The target is an OB-fold nucleic acid binding domain-containing protein from Flavobacteriaceae. The site lies across its strands and adjoining loops, where hydrophobic side chains sit among charged and polar ones.

Target sequence: MEAKPEVYLNAETLISHFKNKDENFLEAEKIVSIEGTIKEINSLNNRMTILLEGGVDESACVICDMQTDQTKGLKKFKPKDTIRLKGVFKGFLKDAIFLNCVISQRKINE

The binder is a nanobody (VHH), which starts as: DVQLVESGGGLVQPGGSLRLSCAASESISNINELAWYRQGPGEQRELVAVIIGGRIKSYADSVKGRFTISRDNAKNMVYLLMSNLRPEDTAVYYCNRLGGGPWGQGTQVTVSS

Structure prediction before any mutation:
């Protein structure tokens, strides 16, 4: 089992902090559990990237680069679904960026 | 670590265009996240553009709509197409992995009349 998350957030909260220039909100290289509404699912060269919405009328999003073994688990998801991912925060430009992401194993319907 | 060598900088008039190139010492096909950074005079190095998975791109607000990052895995190249250049784009430009790695020498871009 990979390392436990250090922080639990939703995508809208993270983007809000970034937009308010809270530079100390989240340090790079932290392992984060991030939940959000899927804006877009992209696939190229056997790699998948999930974009999570940053909020109503918000163009900034959370970019989640998925580990290669996550493709099967992602087949059941589509835009507008809610998903929870675990990944390593790398920083932000306009968007927040996470690498090495996996689908969270927690039960969504609990 | 992969070695990355920047080129294509130069002196250009405001409103002009340049294409920066970044040559990798080995295949970048297995590197999913690549980026361009820049460092202006007296400034800290800042992230300018990223490309993830060949299609997912993100840009600093200051360059959005003017700069385009791309990659060519067959040629082991990363590119930054810069258009409508402004004096504030003057900087040394670097490419690297988003997670970091050894920095190259960079390539100087100077936008001046």

Numbering runs sequentially along each chain and follows no antibody scheme. The target's strands present the nonpolar L44, L51, I63, I97 and L99 alongside E40, N42, R47, T49, D65 and K90, while its loops add N45, L93, K94 and D95. All structures and outcomes here are computed, with each effect judged from a predicted interface and none measured.

## Round 1: N32→W, R55→Q, S58→V

In the binder, N32 of CDR1 rests against target R47 and hydrogen-bonds to D65. In CDR2, R55 forms a salt bridge with target E40 and a hydrogen bond to N42, and S58 bonds to target D95. With all three replaced, the modelled interface deteriorates. The variant has no reliable placement, possibly for want of these polar links, though no single edit can be blamed.

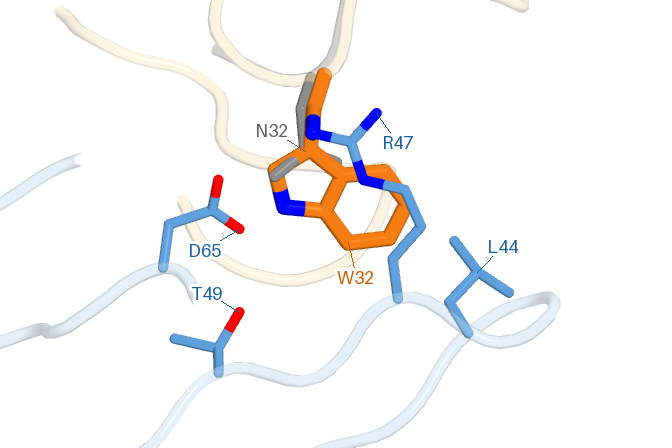
N32→W near target L44, R47, T49 and D65, with the old side chain gray, the new one orange and target residues blue. Each close-up shows one of several predicted models, with close polar atoms joined by dashes; the text goes by what most predictions agree on, which may be fewer bonds.

## Round 2: V50→F

Binder V50, in CDR2, lies against target L93 and I97. Phenylalanine in its place underperforms in silico. The prediction settles on no clear pose, perhaps because the ring needs more room than this spot offers.

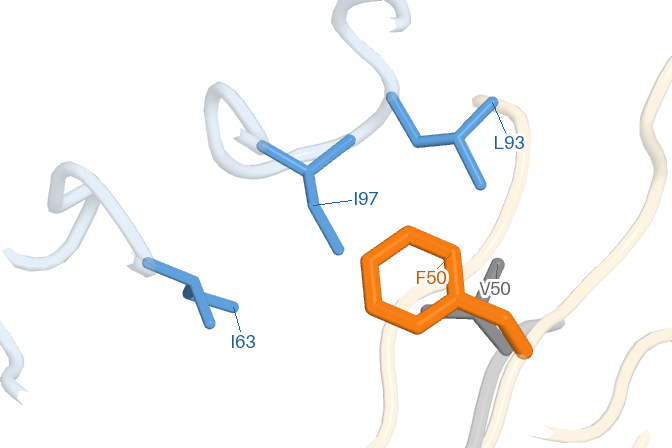
V50→F with target I63, L93 and I97.

## Round 3: R55→L

Leucine replaces the binder arginine that pairs with target E40 and bonds to N42. Predicted binding is about the same, and the edit is not kept. L55 only grazes target L44, and binder L98 loses contact with target I97. The salt bridge appears dispensable, as can happen when pairing charges barely repays the cost of shedding their water.

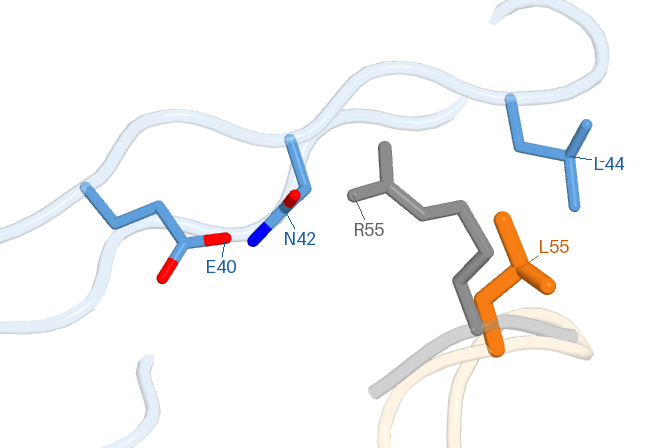
R55→L beside target E40, N42 and L44.

## Round 4: L98→N

The binder's L98, in CDR3, leans on target I97. Changing it to asparagine is predicted to impair binding. No dependable arrangement emerges; a polar amide is probably a poor substitute for leucine against a hydrocarbon side chain.

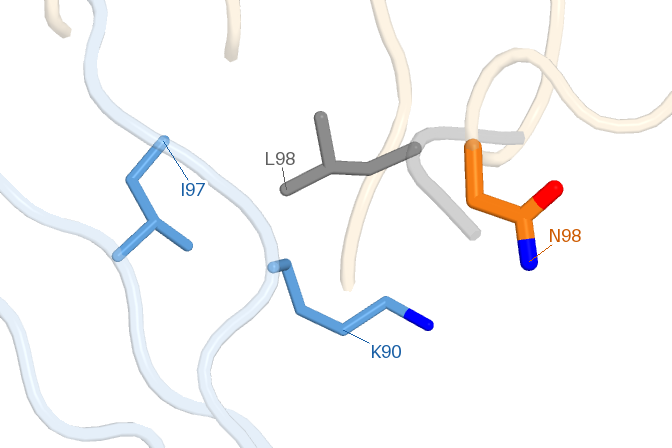
L98→N with target K90 and I97.

## Round 5: E33→W

Binder E33, in CDR1, touches target L99 and holds its negative charge near that of D65. The tryptophan variant comes out behind in the prediction. Its placement is uncertain, and the bulk of the indole may cost more than removing the repulsion gains.

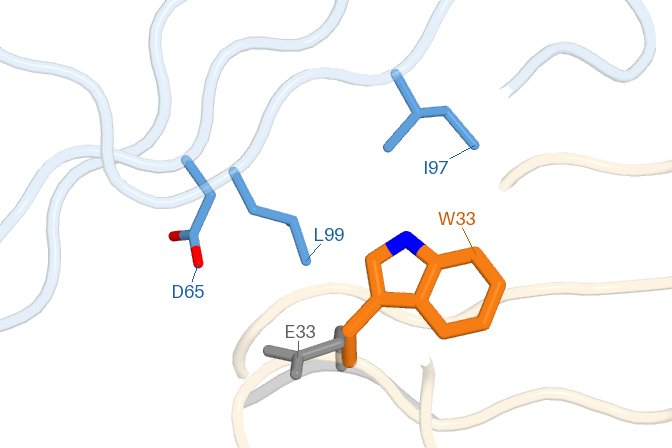
E33→W, laid onto the earlier design's pose, with target D65, I97 and L99.

## Round 6: G53→A, S58→Q, Y59→F

These edits all fall in CDR2, where G53 brushes target L44, S58 bonds to target D95, and Y59 lightly touches target L93 and K94. Predicted binding is weaker. The new contacts cannot be read with confidence. Losing serine's short-range bond or glycine's backbone freedom could be responsible, but the edits are not separated.

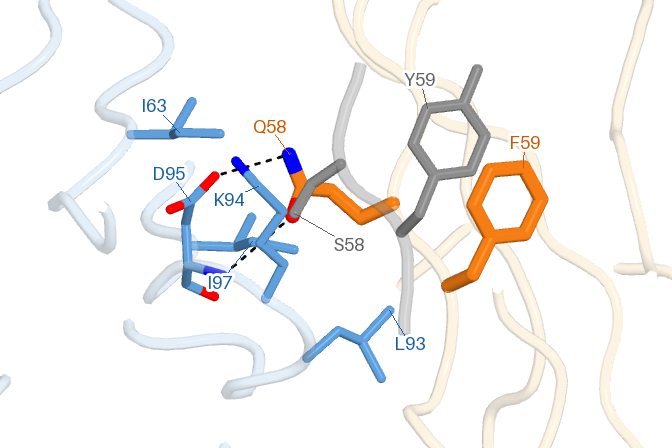
S58→Q and Y59→F among target I63, L93, K94, D95 and I97.

## Round 7: G53→L, R55→S, S58→W

The binder's G53, near target L44, and S58, bonded to target D95, both grow larger, while R55, the partner of target E40 and N42, shrinks. The combination underperforms in silico and has no well-defined pose. Since R55 proves replaceable in round 3, added bulk at 53 or 58 is the likelier cause.

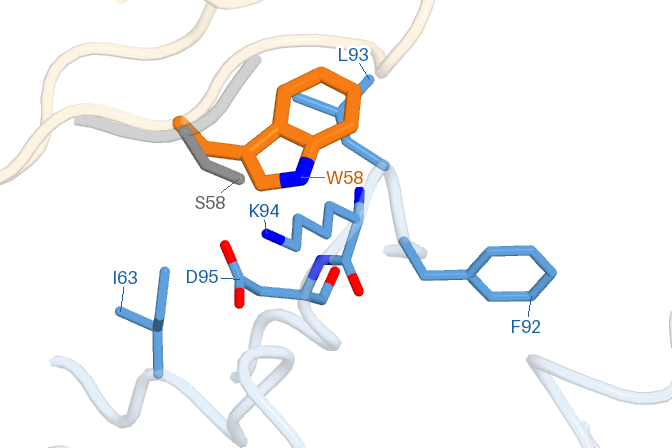
S58→W, laid onto the earlier design's pose, with target I63, F92, L93, K94 and D95.

## Round 8: G54→E

Binder G54, in CDR2, makes only glancing contact with target L44. Glutamate here leaves predicted binding essentially unchanged, so the starting design remains the running best. The new side chain lies against L44, but a charged residue on a leucine apparently adds little.

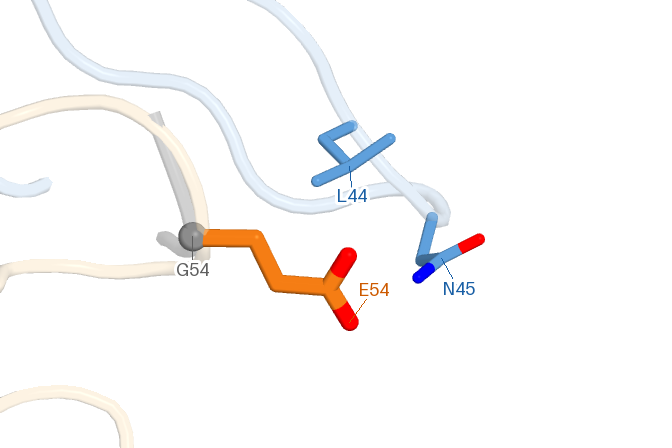
G54→E next to target L44 and N45.

## Round 9: I52→F

The binder's I52, in CDR2, rests on target D65. With phenylalanine there, the modelled interface improves greatly, and this variant becomes the running best.

The ring keeps D65 and also reaches target T49, I63, I97 and L99. CDR1 gains hydrogen bonds too: backbone-mediated ones from S29 to target N45 and from N30 to target R47, and one from N32 to target T49. Binder V50 gives up target I97. The broad ring probably covers a nonpolar patch that isoleucine leaves unfilled, seating the neighbouring loop better as it does so.

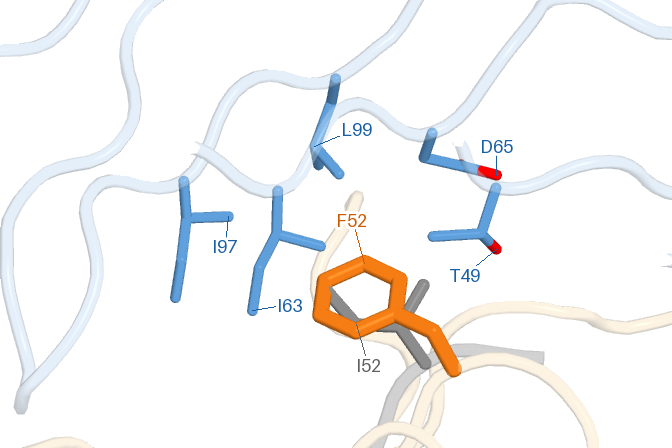
I52→F against target T49, I63, D65, I97 and L99.

## Round 10: E33→D, F52→I, G54→E

Binder F52, spread across the target's strands, reverts to isoleucine. Alongside it, E33, near target D65, shortens, and G54, near target L44, becomes glutamate. The result comes out far behind in the prediction.

I52 misses target T49 and I63, and the recently gained CDR1 bonds vanish. New contacts do not compensate: D33 with target L99, E54 with target N45, R55 with target L44, and L98 with target K90. Round 9 points to the missing ring as the likely main cause, although the other edits may contribute.

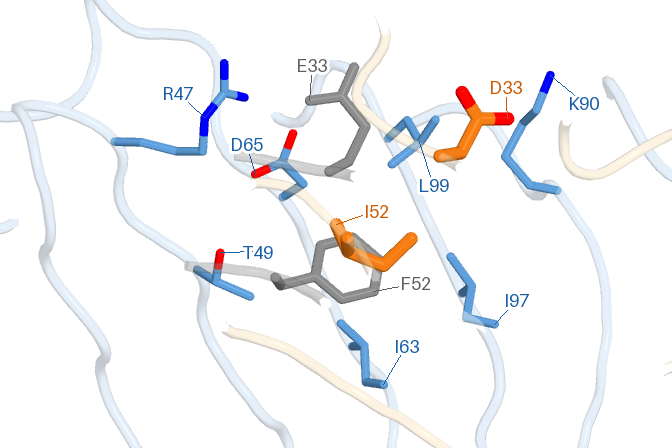
F52→I and E33→D with target R47, T49, I63, D65, K90, I97 and L99.

## Round 11: G100→Q

Binder G100, in CDR3, has no stable contact with the target. Glutamine is predicted to impair binding. Yet Q100 reaches target L99, and binder L98 gains a backbone hydrogen bond with target K90, so the contacts do not explain the result.

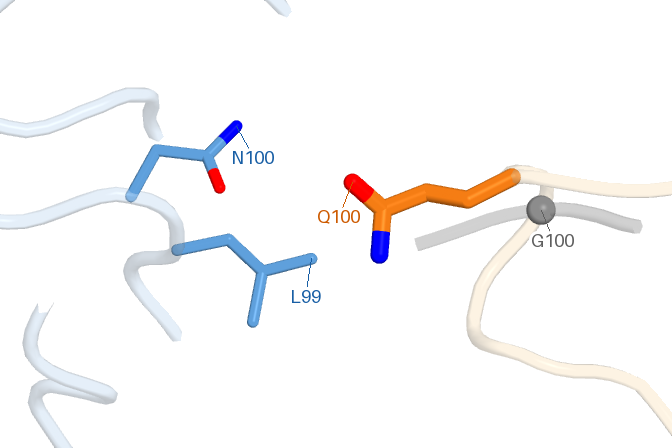
G100→Q near target L99 and N100.

## Round 12: R55→H

In the running best, binder R55 still pairs with target E40. Histidine performs about equally in silico and is not carried forward. It hydrogen-bonds to target E40 and N42 and rests against the latter. As with leucine, the result suggests that this position does not need a full positive charge.

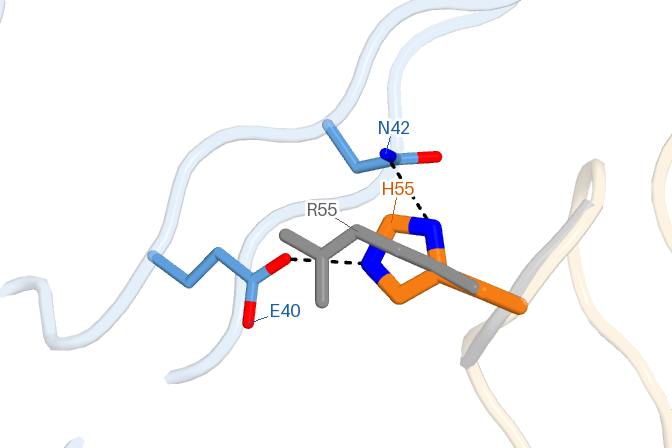
R55→H facing target E40 and N42.

## Round 13: V50→I

Binder V50, now touching only target L93, gains a single carbon. Predicted binding is much weaker. I50 contacts target L93 and I97, but binder F52 loses target L99, and N30 loses its backbone bond with target R47. Taken with round 2, this suggests that extra volume at 50 disturbs the fit of the surrounding interface.

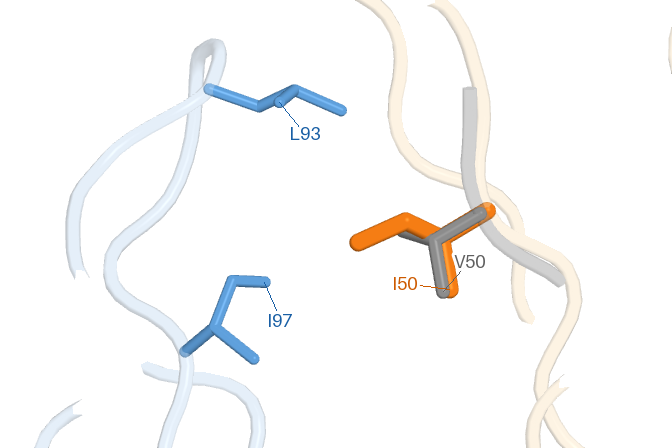
V50→I beside target L93 and I97.

## Round 14: S58→K

The binder's S58 sits against target L93 and hydrogen-bonds to D95. When it becomes lysine, the modelled interface deteriorates sharply, leaving no trustworthy pose. Although lysine complements aspartate in charge, it is probably too long for the space. Every variant that enlarges S58 fares poorly, and this one isolates the position.

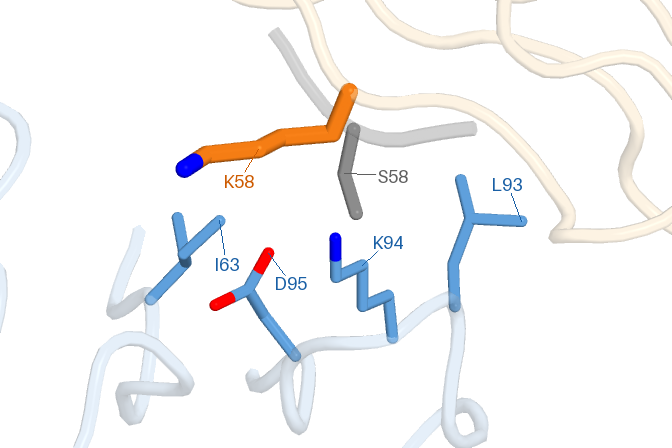
S58→K with target I63, L93, K94 and D95.

## Round 15: E33→N

Binder E33 still holds its carboxylate close to target D65. The asparagine variant outperforms the running best in silico and takes its place. N33 hydrogen-bonds to D65, while binder V50 loses target L93 and F52 loses target L99. Exchanging repulsion for a hydrogen bond seems to outweigh those losses, and asparagine removes the charge without the bulk of tryptophan.

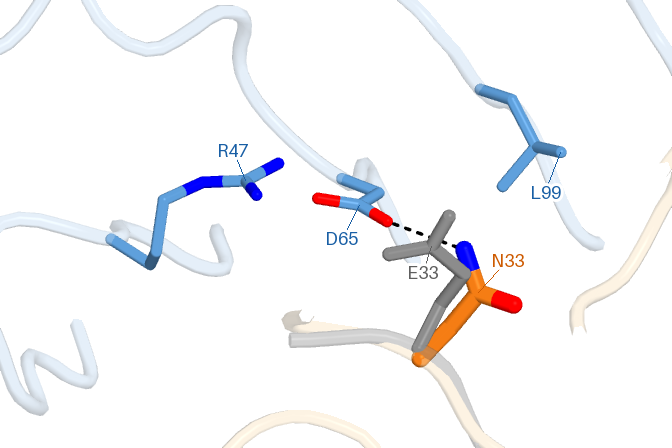
E33→N near target R47, D65 and L99.

## Round 16: N30→W, G54→Y, Y59→R

Binder N30 has a backbone bond with target R47, G54 skims target L44, and Y59 skims target L93 and K94. The edited design draws level in the prediction and is set aside.

W30 preserves the backbone bond, Y54 lies on L44, and R59 bonds to K94 backbone to backbone. The binder's framework K64 is no longer near the like-charged K94, but F52 and L98 both lose target I97. Gains and losses may cancel.

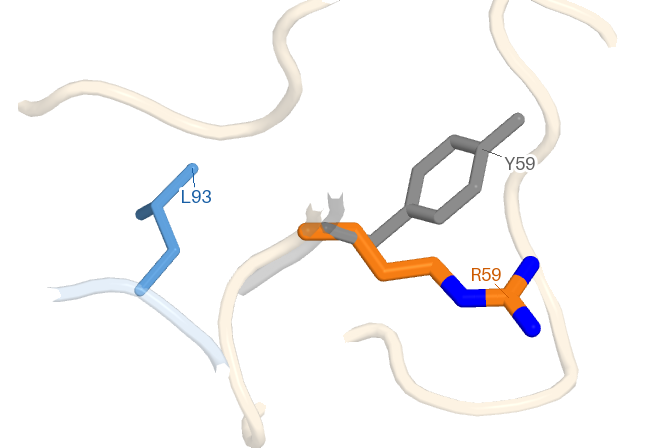
Y59→R with target L93.

## Round 17: I56→V, Y59→R, L98→I

In the binder, I56 of CDR2 contacts target N42, L51 and I63, Y59 brushes target L93 and K94, and L98 touches target I97 and L99. With all three edited, predicted binding is stronger, and the variant becomes the running best.

V56 adds target T49, I98 adds target K90, and R59 lies along target K94 with a bond between their backbones. Binder F52 regains target L99, S58 settles against target D95, and K64 no longer sits near target K94. Closer overall fit is a plausible reason, but no edit can take the credit alone; Y59→R also appears in round 16 without a net gain.

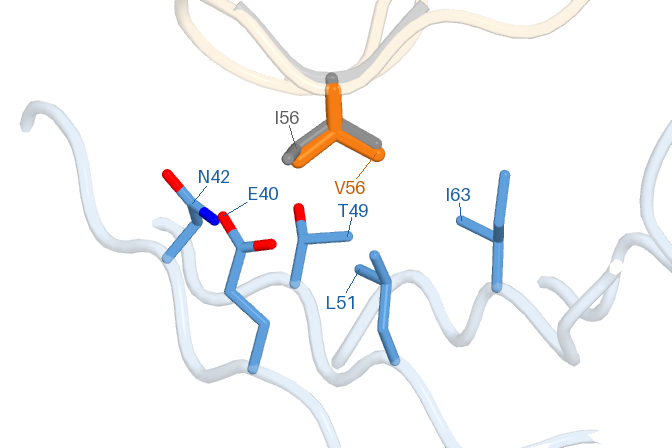
I56→V among target E40, N42, T49, L51 and I63.

## What the target favors

The overall best is the round 17 design, which carries E33→N, I52→F, I56→V, Y59→R and L98→I. It comes out far ahead of the start in the prediction, with a confidently modelled interface.

Final sequence: DVQLVESGGGLVQPGGSLRLSCAASESISNINNLAWYRQGPGEQRELVAVIFGGRVKSRADSVKGRFTISRDNAKNMVYLLMSNLRPEDTAVYYCNRIGGGPWGQGTQVTVSS

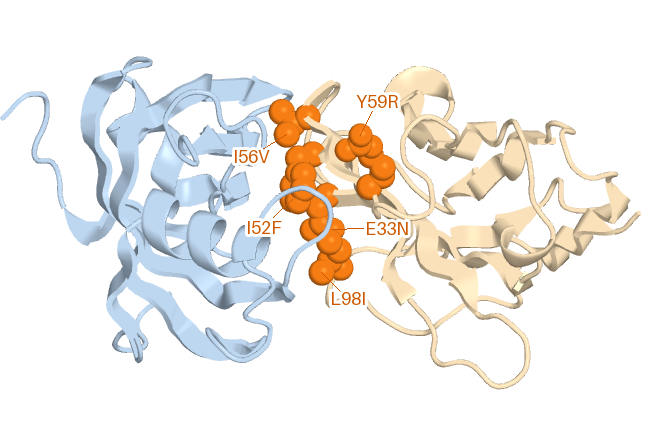
The final complex, with the target pale blue, the binder pale orange and side chains that differ from the start as orange spheres.

Above all, the predictions favor phenylalanine at binder position 52, covering the strand surface around target I63, I97 and L99. Aliphatic side chains at binder 56 and 98 extend that cover, and framework L47 meets target L93.

Around this core they favor compact, neutral hydrogen-bonding groups: asparagine at binder 33 for target D65, next to the retained N32, and serine at 58 for target D95. Backbone bonds at binder 29, 30 and 59 complete the modelled interface, while 54 and 55 tolerate the single edits tried without a clear gain.

The predictions disfavor an acid or a bulky ring at binder 33, enlargement of V50 or S58, asparagine at 98 and glutamine at 100. On this surface, an added contact or a complementary charge is no assurance of better predicted binding, and each is best judged by what happens to the contacts around it.